Researcher: The target is the chaperone NapD from Niveibacterium: MRIVGLVLRAKPMHLDAVCASLAALPGVELHVRDDSEGKLVVTVEDLPGHGTTETLTQVQLVPHLVCTTLAYEYADDATSDNPPDLSRASATPA

The starting antibody Fv, numbered sequentially along each chain, is: VH: QVQLVQSGAEVVKPGASVKVSCKASGYTIANYETHWVRQAPGQGLEWIGSIDLRVDYTNYAQKFQGRATLTVDTSISTAYMELSRLRSDDTAVYYCTRDVPYRDFRIDVWGKGTTVTVSS VL: DIVMTQTPLSLSVTPGQPASISCKSSQSRGKYGTPIYYSWYLQKPGQSPQSLIYKTSNRFSGVPDRFSGSGSGTDFTLKISRVEAEDVGVYYCGQNSDFPVTFGSGTKVEIK

Predicted structure:
């Protein structure tokens, strides 16, 4: 099972439309909306019939996005008490 | 092992500020969300706020907006919660916690708490 | 804000007997339409809280299998199949998937 964390940017006037488009995509969850910065934090997760690669492509096609930044990626060991490192690279942050 | 080590008890006067530290060991603090939760004597749990460096986001309960400040110093693996303009009803045990959000939403590690007493 | 309503406020249980704690949320989804993820905590006397259950039914490592979580929609339950002396304390439900994070008021469990 794979989950990807994204930071999305759009002009504040377009955020309602962007959020509506994201809500239509299976496996996409909106967690943060910051209108003052035109910022959304979403996760994209594997679902049966909806792989993360396919869903990421659909997110990138949402109208009005200024940019999409991959913030982290998580590949889960479902029984672990210490979850894997979720940074974009395995490197320690500076 | 994974643990959160909090600073010692504080006694402060009304109107002052307090800064509680929470040192993370056994993991990279920047890769997790840190929450702050308090418990007044004989009361339940109250969320103060959280900080998530992965997405550059800090969030506060409305009650604490403008009084609470959350920071992380990654060079010493330490989270901080500062609370200003203290009142007697801020007397509580303050906890830091680690969260694995966005997949599990599981607060899995709690600090032992820091007692803050606001007294004249 | 999502209100978590916990009942009962206290339980007095004969050792070896079952216990059940209810938690009801004011809504089934967060402000962005995402699912609410529910958790359970135990605070033993004189200790910090410890996590028991996440995402409704998943036990943390080291939590005995006599603890089980269940529920759907807005109605969630923690069950202890056979209460032991070490289970004494205050139990809290909570959700941490929709900001602000909110907790129930607690259920005190004690042995009679």
């Amino acid at each position: 099972m794979r989950i990807v964390g994204l930071v999305l940017r759009a002009k504040p006037m377009h955020l309602d439309a962007v959020c509506a488009s994201l809500a239509a995509l299976p496996g996409v969850e909106l967690h943060v909306r910051d209108d003052s910065e035109g910022k959304l934090v979403v996760t994209v997760e594997d679902l049966p019939g909806h792989g993360t690669t396919e869903t990421l492509t659909q997110v990138q096609l949402v109208p009005h996005l200024v940019c999409t930044t991959l913030a982290y990626e998580y590949a889960d060991d479902a029984t672990s008490d210490n979850p894997p490192d979720l940074s974009r690279a395995s490197a320690t942050p500076a | 092992q994974v643990q959160l080590v909090q600073s010692g008890a504080e006694v402060v006067k009304p109107g002052a500020s307090v800064k509680v530290s929470c040192k993370a060991s056994g993991y990279t603090i920047a890769n997790y969300e840190t929450h702050w939760v308090r418990q007044a004597p004989g009361q339940g749990l109250e969320w103060i706020g959280s900080i998530d460096l992965r997405v550059d986001y800090t969030n506060y309960a409305q009650k604490f907006q403008g009084r609470a400040t959350l920071t992380v110093d990654t060079s010493i693996s330490t989270a901080y919660m500062e609370l200003s303009r203290l009142r007697s009803d801020d007397t509580a045990v303050y906890y830091c916690t680690r969260d694995v959000p966005y997949r599990d939403f599981r607060i899995d590690v709690w600090g032992k708490g820091t007692t803050v007493t606001v007294s004249s | 804000d999502i209100v978590m309503t916990q009942t009962p406020l206290s339980l007095s249980v004969t050792p070896g007997q079952p216990a059940s704690i209810s938690c009801k949320s004011s809504q089934s989804r967060g402000k962005y339409g995402t699912p609410i993820y529910y958790s359970w905590y135990l605070q033993k006397p004189g200790q910090s809280p410890q996590s028991l259950i996440y995402k409704t039914s998943n036990r943390f490592s080291g939590v005995p299998d006599r603890f089980s979580g269940s529920g759907s929609g807005t109605d969630f339950t923690l069950k202890i199949s056979r209460v032991e002396a070490e289970d004494v304390g205050v139990y809290y439900c909570g959700q941490n998937s929709d900001f602000p994070v909110t907790f129930g008021s607690g259920t005190k469990v004690e042995i009679k």

Modeller: All structures and outcomes here are computed predictions, not measurements.

Researcher: The first candidate changes VH threonine 28 to phenylalanine and VH phenylalanine 105 to serine. The former has no steady contact; the latter rests against target His31. What happens?

Modeller: It ranks about level with the start, which remains the reference. The pose shifts and neither new residue holds a contact, suggesting that this packing against His31 is dispensable.

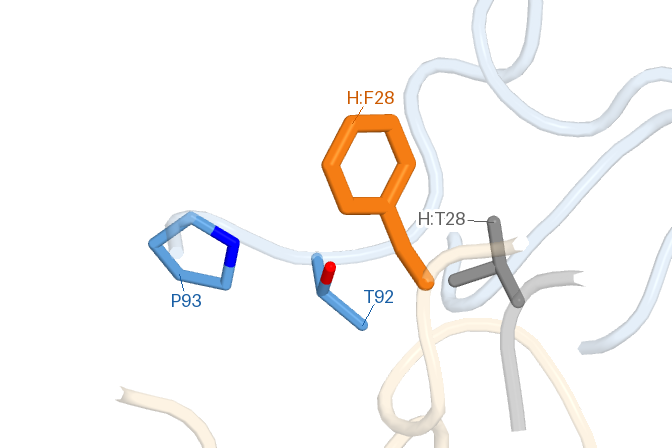
VH threonine 28 to phenylalanine near target Thr92 and Pro93, with the old side chain gray, the new orange and target residues blue. These views use one predicted model apiece and draw its polar contacts as dashes; the description keeps to bonds found in a majority of the models.

Researcher: What about VH tyrosine 102 to aspartate with VL tyrosine 32 to arginine? The VH ring touches target His31, Thr43 and Tyr72; the VL ring covers target Leu30 through Arg33.

Modeller: The pair is predicted to be very damaging, and no reliable pose emerges. Replacing two rings with charges may remove too much packing.

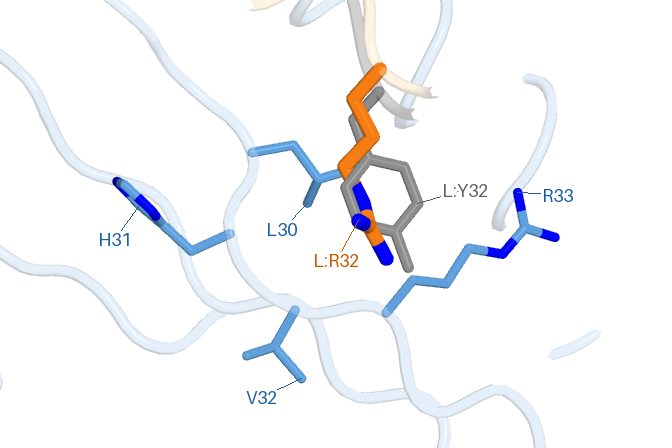
VL tyrosine 32 to arginine, with target Leu30 through Arg33.

Researcher: And VH aspartate 56 to glutamate with VH tyrosine 57 to phenylalanine? The aspartate's backbone hydrogen-bonds to target Lys39, and the tyrosine meets target Val32.

Modeller: That is predicted to be harmless, leaving the reference unchanged. Both contacts persist, probably because neither needs the aspartate side chain or the tyrosine hydroxyl.

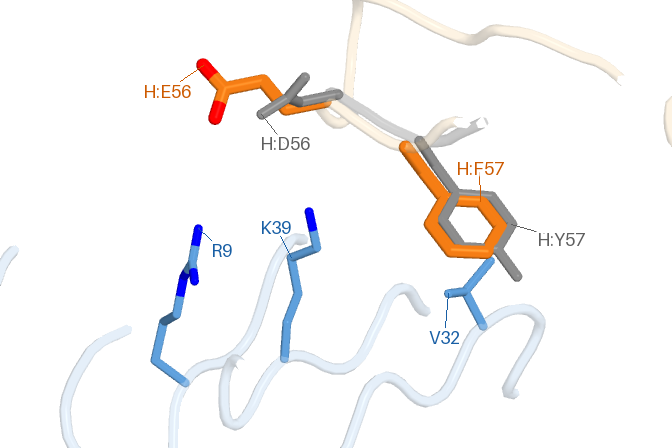
VH aspartate 56 to glutamate and tyrosine 57 to phenylalanine, with target Arg9, Val32 and Lys39.

Researcher: Next come VH proline 101 to glutamine and VL tyrosine 54 to arginine. Neither original residue steadily touches NapD.

Modeller: This candidate is predicted to bind more tightly and becomes the reference. VH Gln101 lies against target Ile3 and Tyr72, hydrogen-bonding to the latter, while VL Arg54, in the framework, forms a salt bridge with target Asp76. Together these may outweigh the packing that VH Tyr102, Arg103 and Phe105 lose as the pose moves.

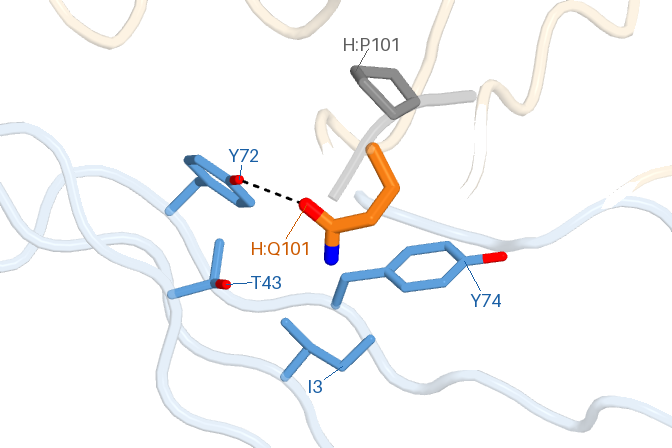
VH proline 101 to glutamine, with target Ile3, Thr43, Tyr72 and Tyr74.

Researcher: How about VH asparagine 31 to tyrosine and VL aspartate 98 to isoleucine? Both lack steady contacts in this reference.

Modeller: The pair ranks worse. VH Tyr31 reaches target Leu86 and Ser87, and the isoleucine finds no partner. The pose shifts and VL Arg54 loses its salt bridge, which may explain the decline.

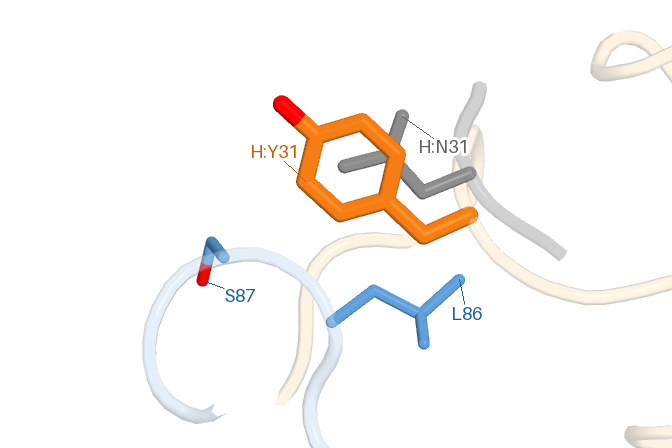
VH asparagine 31 to tyrosine, with target Leu86 and Ser87.

Researcher: What of VH asparagine 31 to serine instead, with VL threonine 34 to serine? The threonine sits against target Glu29.

Modeller: They are predicted to be tolerated, and the reference stays. VH Ser31 grazes target Tyr74, and VL Ser34 hydrogen-bonds to Glu29, so a small hydroxyl side chain seems sufficient there.

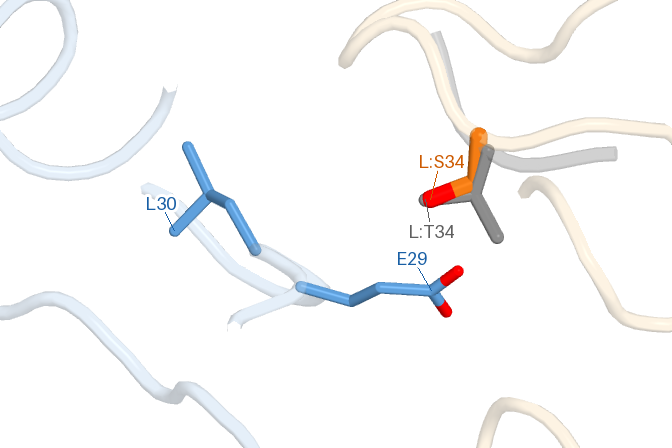
VL threonine 34 to serine, with target Glu29 and Leu30.

Researcher: Now take VH aspartate 104 to histidine and VL arginine 54 back to tyrosine. The aspartate lies near the similarly charged target Asp76, with which the arginine pairs.

Modeller: This scores below the reference. In a shifted pose, the histidine only brushes target Ile3 and Glu45, and the tyrosine scarcely reaches Asp76. Losing the salt bridge probably costs more than relieving the repulsion gains.

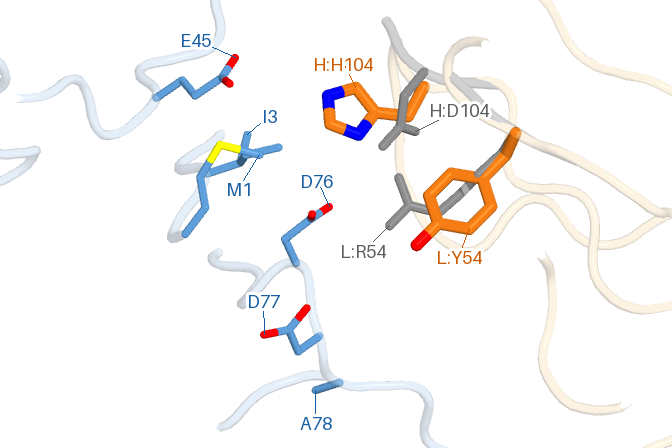
VH aspartate 104 to histidine and VL arginine 54 to tyrosine, with target Ile3, Glu45 and Asp76.

Researcher: And VH valine 55 to tyrosine with VL threonine 34 to lysine? The valine nestles against target Val7 and Val41, its backbone bonding to Lys39; the threonine touches target Glu29.

Modeller: The candidate is predicted to bind far more weakly. Both positions keep their partners, the tyrosine adding target Ala71 and the lysine a hydrogen bond to target His31. However, VH Val100, Gln101 and Tyr102 lose packing, so the added bulk may push CDR-H3 out of place.

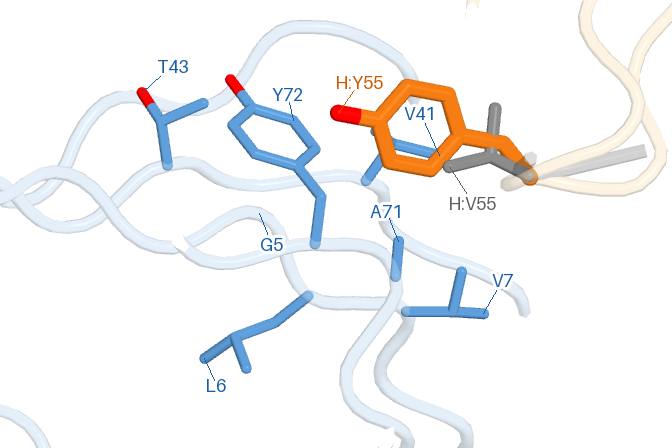
VH valine 55 to tyrosine, with target Val7, Val41 and Ala71.

Researcher: What about VH glutamine 101 to isoleucine and VH tyrosine 102 to glutamine? The first contacts target Ile3 and Tyr72, the second target His31.

Modeller: The ranking hardly moves, so the reference stands. The pose adjusts, with VH Ile101 against target Ile3 and Tyr74, and VH Gln102 skimming target His31, Val41 and Tyr72. A ring at 102 appears unnecessary here.

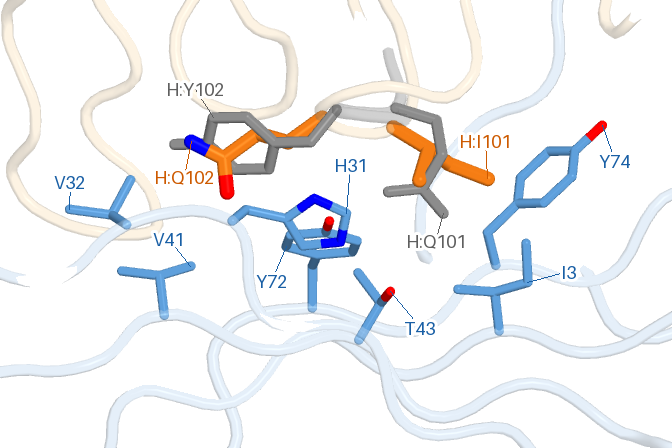
VH glutamine 101 to isoleucine and tyrosine 102 to glutamine, with target Ile3, His31, Tyr72 and Tyr74.

Researcher: Consider VH tyrosine 57 to histidine and VL tyrosine 37 to arginine. One rests on target Val32; the other hydrogen-bonds to target Glu29.

Modeller: The pair is predicted to be helpful, and both substitutions enter the reference. The histidine keeps the Val32 contact, while the arginine makes a salt bridge with Glu29. That charge pairing is a plausible reason, though its effect is not isolated.

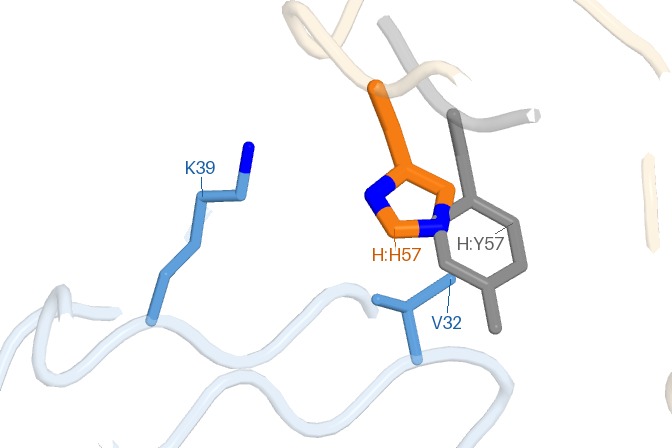
VH tyrosine 57 to histidine, with target Val32 and Lys39.

Researcher: And VH phenylalanine 105 to arginine with VL asparagine 58 to tyrosine? Neither currently has a steady partner.

Modeller: This scores about the same and is not kept. The tyrosine meets target Ala78, the arginine stays free, and two hydrogen bonds appear elsewhere. The contacts do not explain why no gain follows.

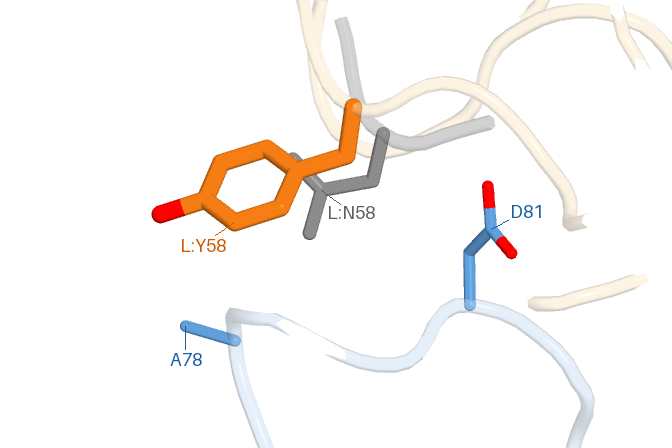
VL asparagine 58 to tyrosine, with target Ala78 and Asp81.

Researcher: How do VH valine 55 to threonine and VL threonine 34 to isoleucine fare? The VH site packs against target Val7 and Val41, the VL site against target Glu29.

Modeller: Together they are predicted to be harmful. Those contacts remain and the isoleucine adds target His31, but the pose changes and VH Arg103 loses a salt bridge with Glu29. A hydroxyl among valines, or a hydrocarbon beside a carboxylate, may be a poor match.

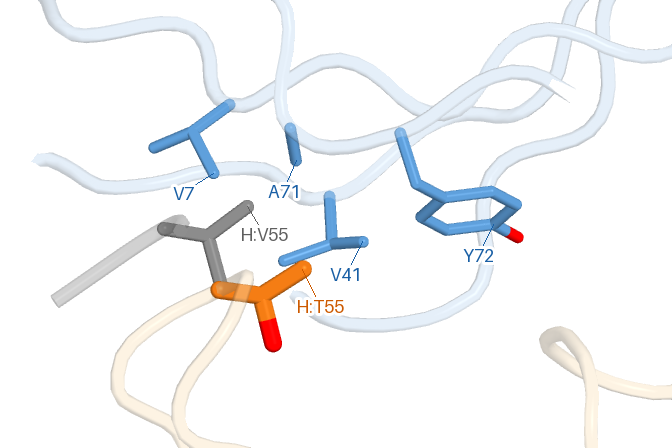
VH valine 55 to threonine, with target Val7, Val41, Ala71 and Tyr72.

Researcher: Next are VH arginine 98 to glutamate and VH valine 100 to isoleucine. Only the valine has a steady contact, with target Tyr74.

Modeller: The candidate ranks worse. Neither new residue engages NapD, and VH Gln101, Tyr102 and Arg103 lose packing as the pose moves. The charge reversal or extra bulk may reshape the loop.

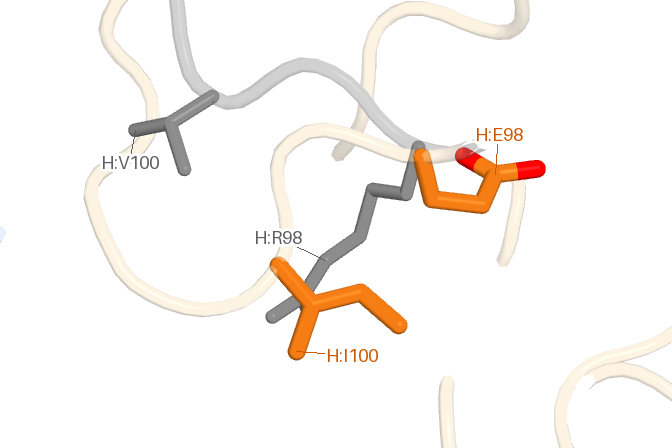
VH arginine 98 to glutamate and valine 100 to isoleucine, with the old binder overlaid on the new pose and no target residue near enough to draw.

Researcher: What about VH aspartate 99 to leucine and VH tyrosine 102 to arginine? The aspartate has no steady partner; the tyrosine touches target His31 and Val41.

Modeller: This scores above the reference and replaces it. The leucine makes no steady contact and the arginine retains His31. In the shifted pose, neighbouring VH Arg103 gains hydrogen bonds to the target's Gly27 backbone and Thr43 backbone and side chain, so the benefit may be indirect.

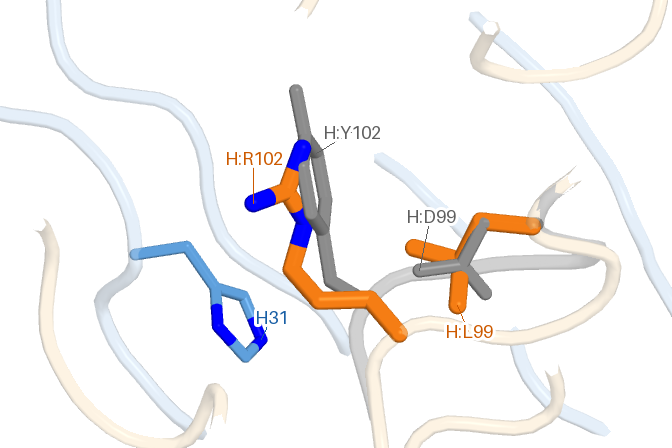
VH aspartate 99 to leucine and tyrosine 102 to arginine, with target His31 and the old binder overlaid on the new pose.

Researcher: And VH arginine 103 to serine with VL threonine 34 to lysine? Besides those hydrogen bonds, the arginine touches target Ile3 and forms salt bridges with Glu29 and Glu45. The threonine also touches Glu29.

Modeller: It is predicted to bind more weakly. The pose moves and the serine hardly reaches the target. The lysine keeps Glu29 and bonds to the backbone of target Val28, apparently too little to replace the arginine's network.

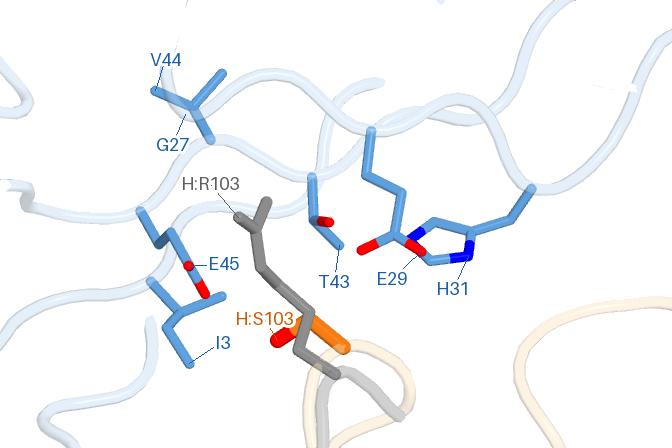
VH arginine 103 to serine, with target Gly27, Glu29, Thr43 and Glu45.

Researcher: What follows from VH arginine 54 to aspartate and VH valine 55 to leucine? The arginine lies on target Tyr72, the valine on target Val7 and Val41.

Modeller: The pair ranks far worse, with no dependable pose to inspect. Aspartate may be too short to cover the ring, or leucine too large for the valine's site.

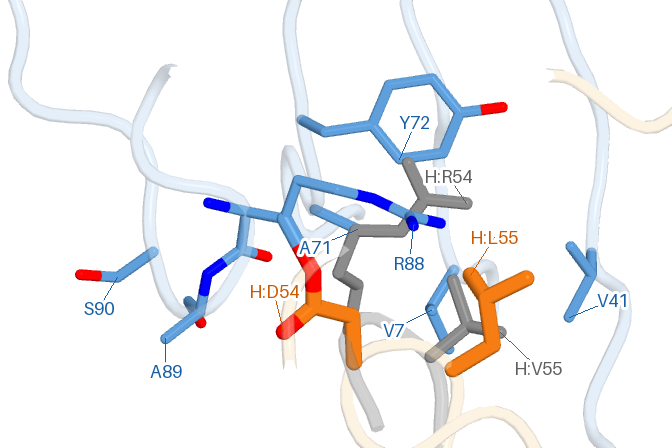
VH arginine 54 to aspartate and valine 55 to leucine, with target Val7, Val41 and Tyr72.

Researcher: Take VH tyrosine 32 to arginine and VL tyrosine 32 to aspartate. The VH ring meets target Pro83, the VL ring target Leu30, His31 and Arg33.

Modeller: This scores far below the reference, and its placement is uncertain. Both candidates that replace VL Tyr32 with a charge fare badly, suggesting that its packing matters, although each carries another substitution.

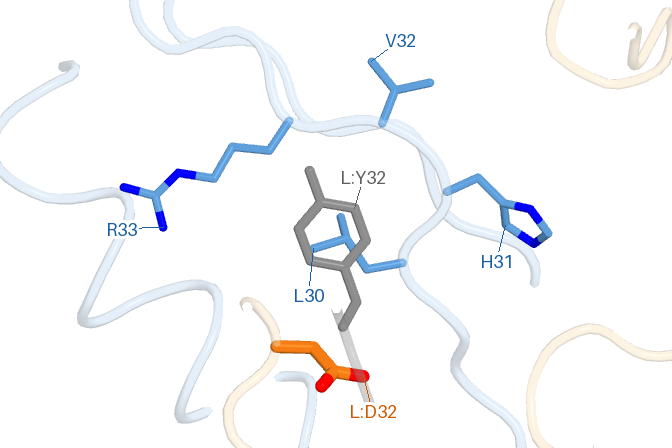
VL tyrosine 32 to aspartate, with target Leu30 through Arg33.

Researcher: And VH histidine 57 to glutamate with VL phenylalanine 60 to tyrosine? They touch target Val32 and Asp81, respectively.

Modeller: The pair is predicted to be tolerated, without displacing the reference. In a shifted pose, the glutamate keeps Val32 and pairs with target Lys39 but approaches target Asp34, so attraction and repulsion may cancel. The tyrosine only grazes Asp81.

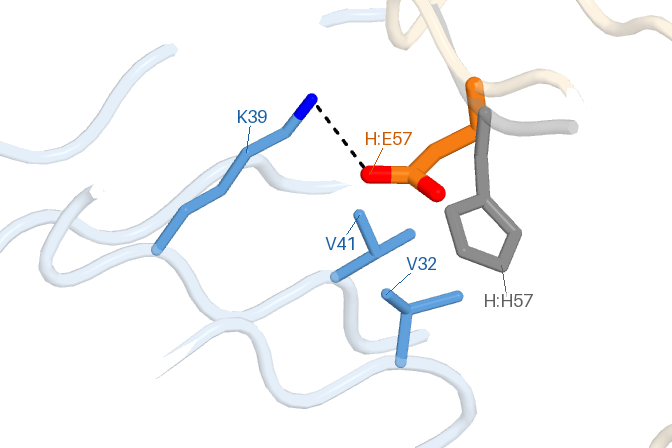
VH histidine 57 to glutamate, with target Val32, Lys39 and Val41.

Researcher: Which design is best overall?

Modeller: The current reference, carrying VH His57, Leu99, Gln101 and Arg102 with VL Arg37 and Arg54. It ranks far better than the start and has a confidently predicted interface: VH: QVQLVQSGAEVVKPGASVKVSCKASGYTIANYETHWVRQAPGQGLEWIGSIDLRVDHTNYAQKFQGRATLTVDTSISTAYMELSRLRSDDTAVYYCTRLVQRRDFRIDVWGKGTTVTVSS VL: DIVMTQTPLSLSVTPGQPASISCKSSQSRGKYGTPIRYSWYLQKPGQSPQSLIRKTSNRFSGVPDRFSGSGSGTDFTLKISRVEAEDVGVYYCGQNSDFPVTFGSGTKVEIK

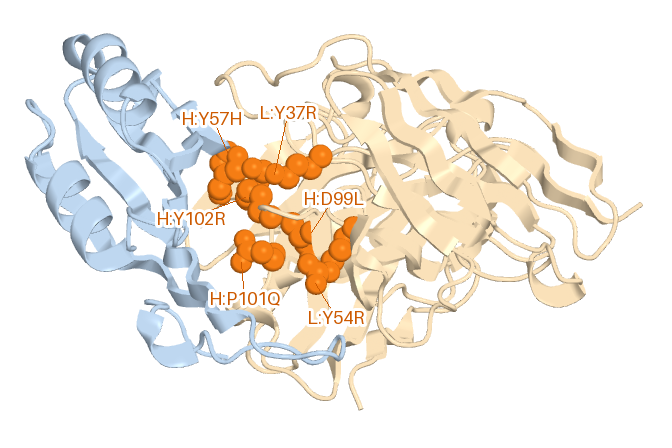
The final complex, with the target pale blue, the binder pale orange and side chains that differ from the start as orange spheres.

Researcher: What does this target want from a binder?

Modeller: The predictions favor positive side chains facing its acidic residues: VH Arg103 at target Glu29 and Glu45, VL Arg37 at Glu29, VL Lys55 at Glu45, and VH Arg106 at Asp76 and Asp81. VL Arg54 also accompanies a gain, though its salt bridge is absent from the final interface.

For packing, they favor a small hydrophobic valine at VH 55 against target Val7 and Val41, and an aromatic ring at VL 32 along the target strand around His31. VH Tyr32, Arg54, Val100 and Gln101 cover target Pro83, Tyr72, Tyr74 and Ile3. VH 57 accepts varied side chains, while VL 34 seems to suit serine or threonine.

With the caution that every substitution comes paired, the predictions argue against enlarging VH 55 or making it polar, placing a charge at VL 32, shortening VH Arg103, or adding contacts at the expense of existing salt bridges.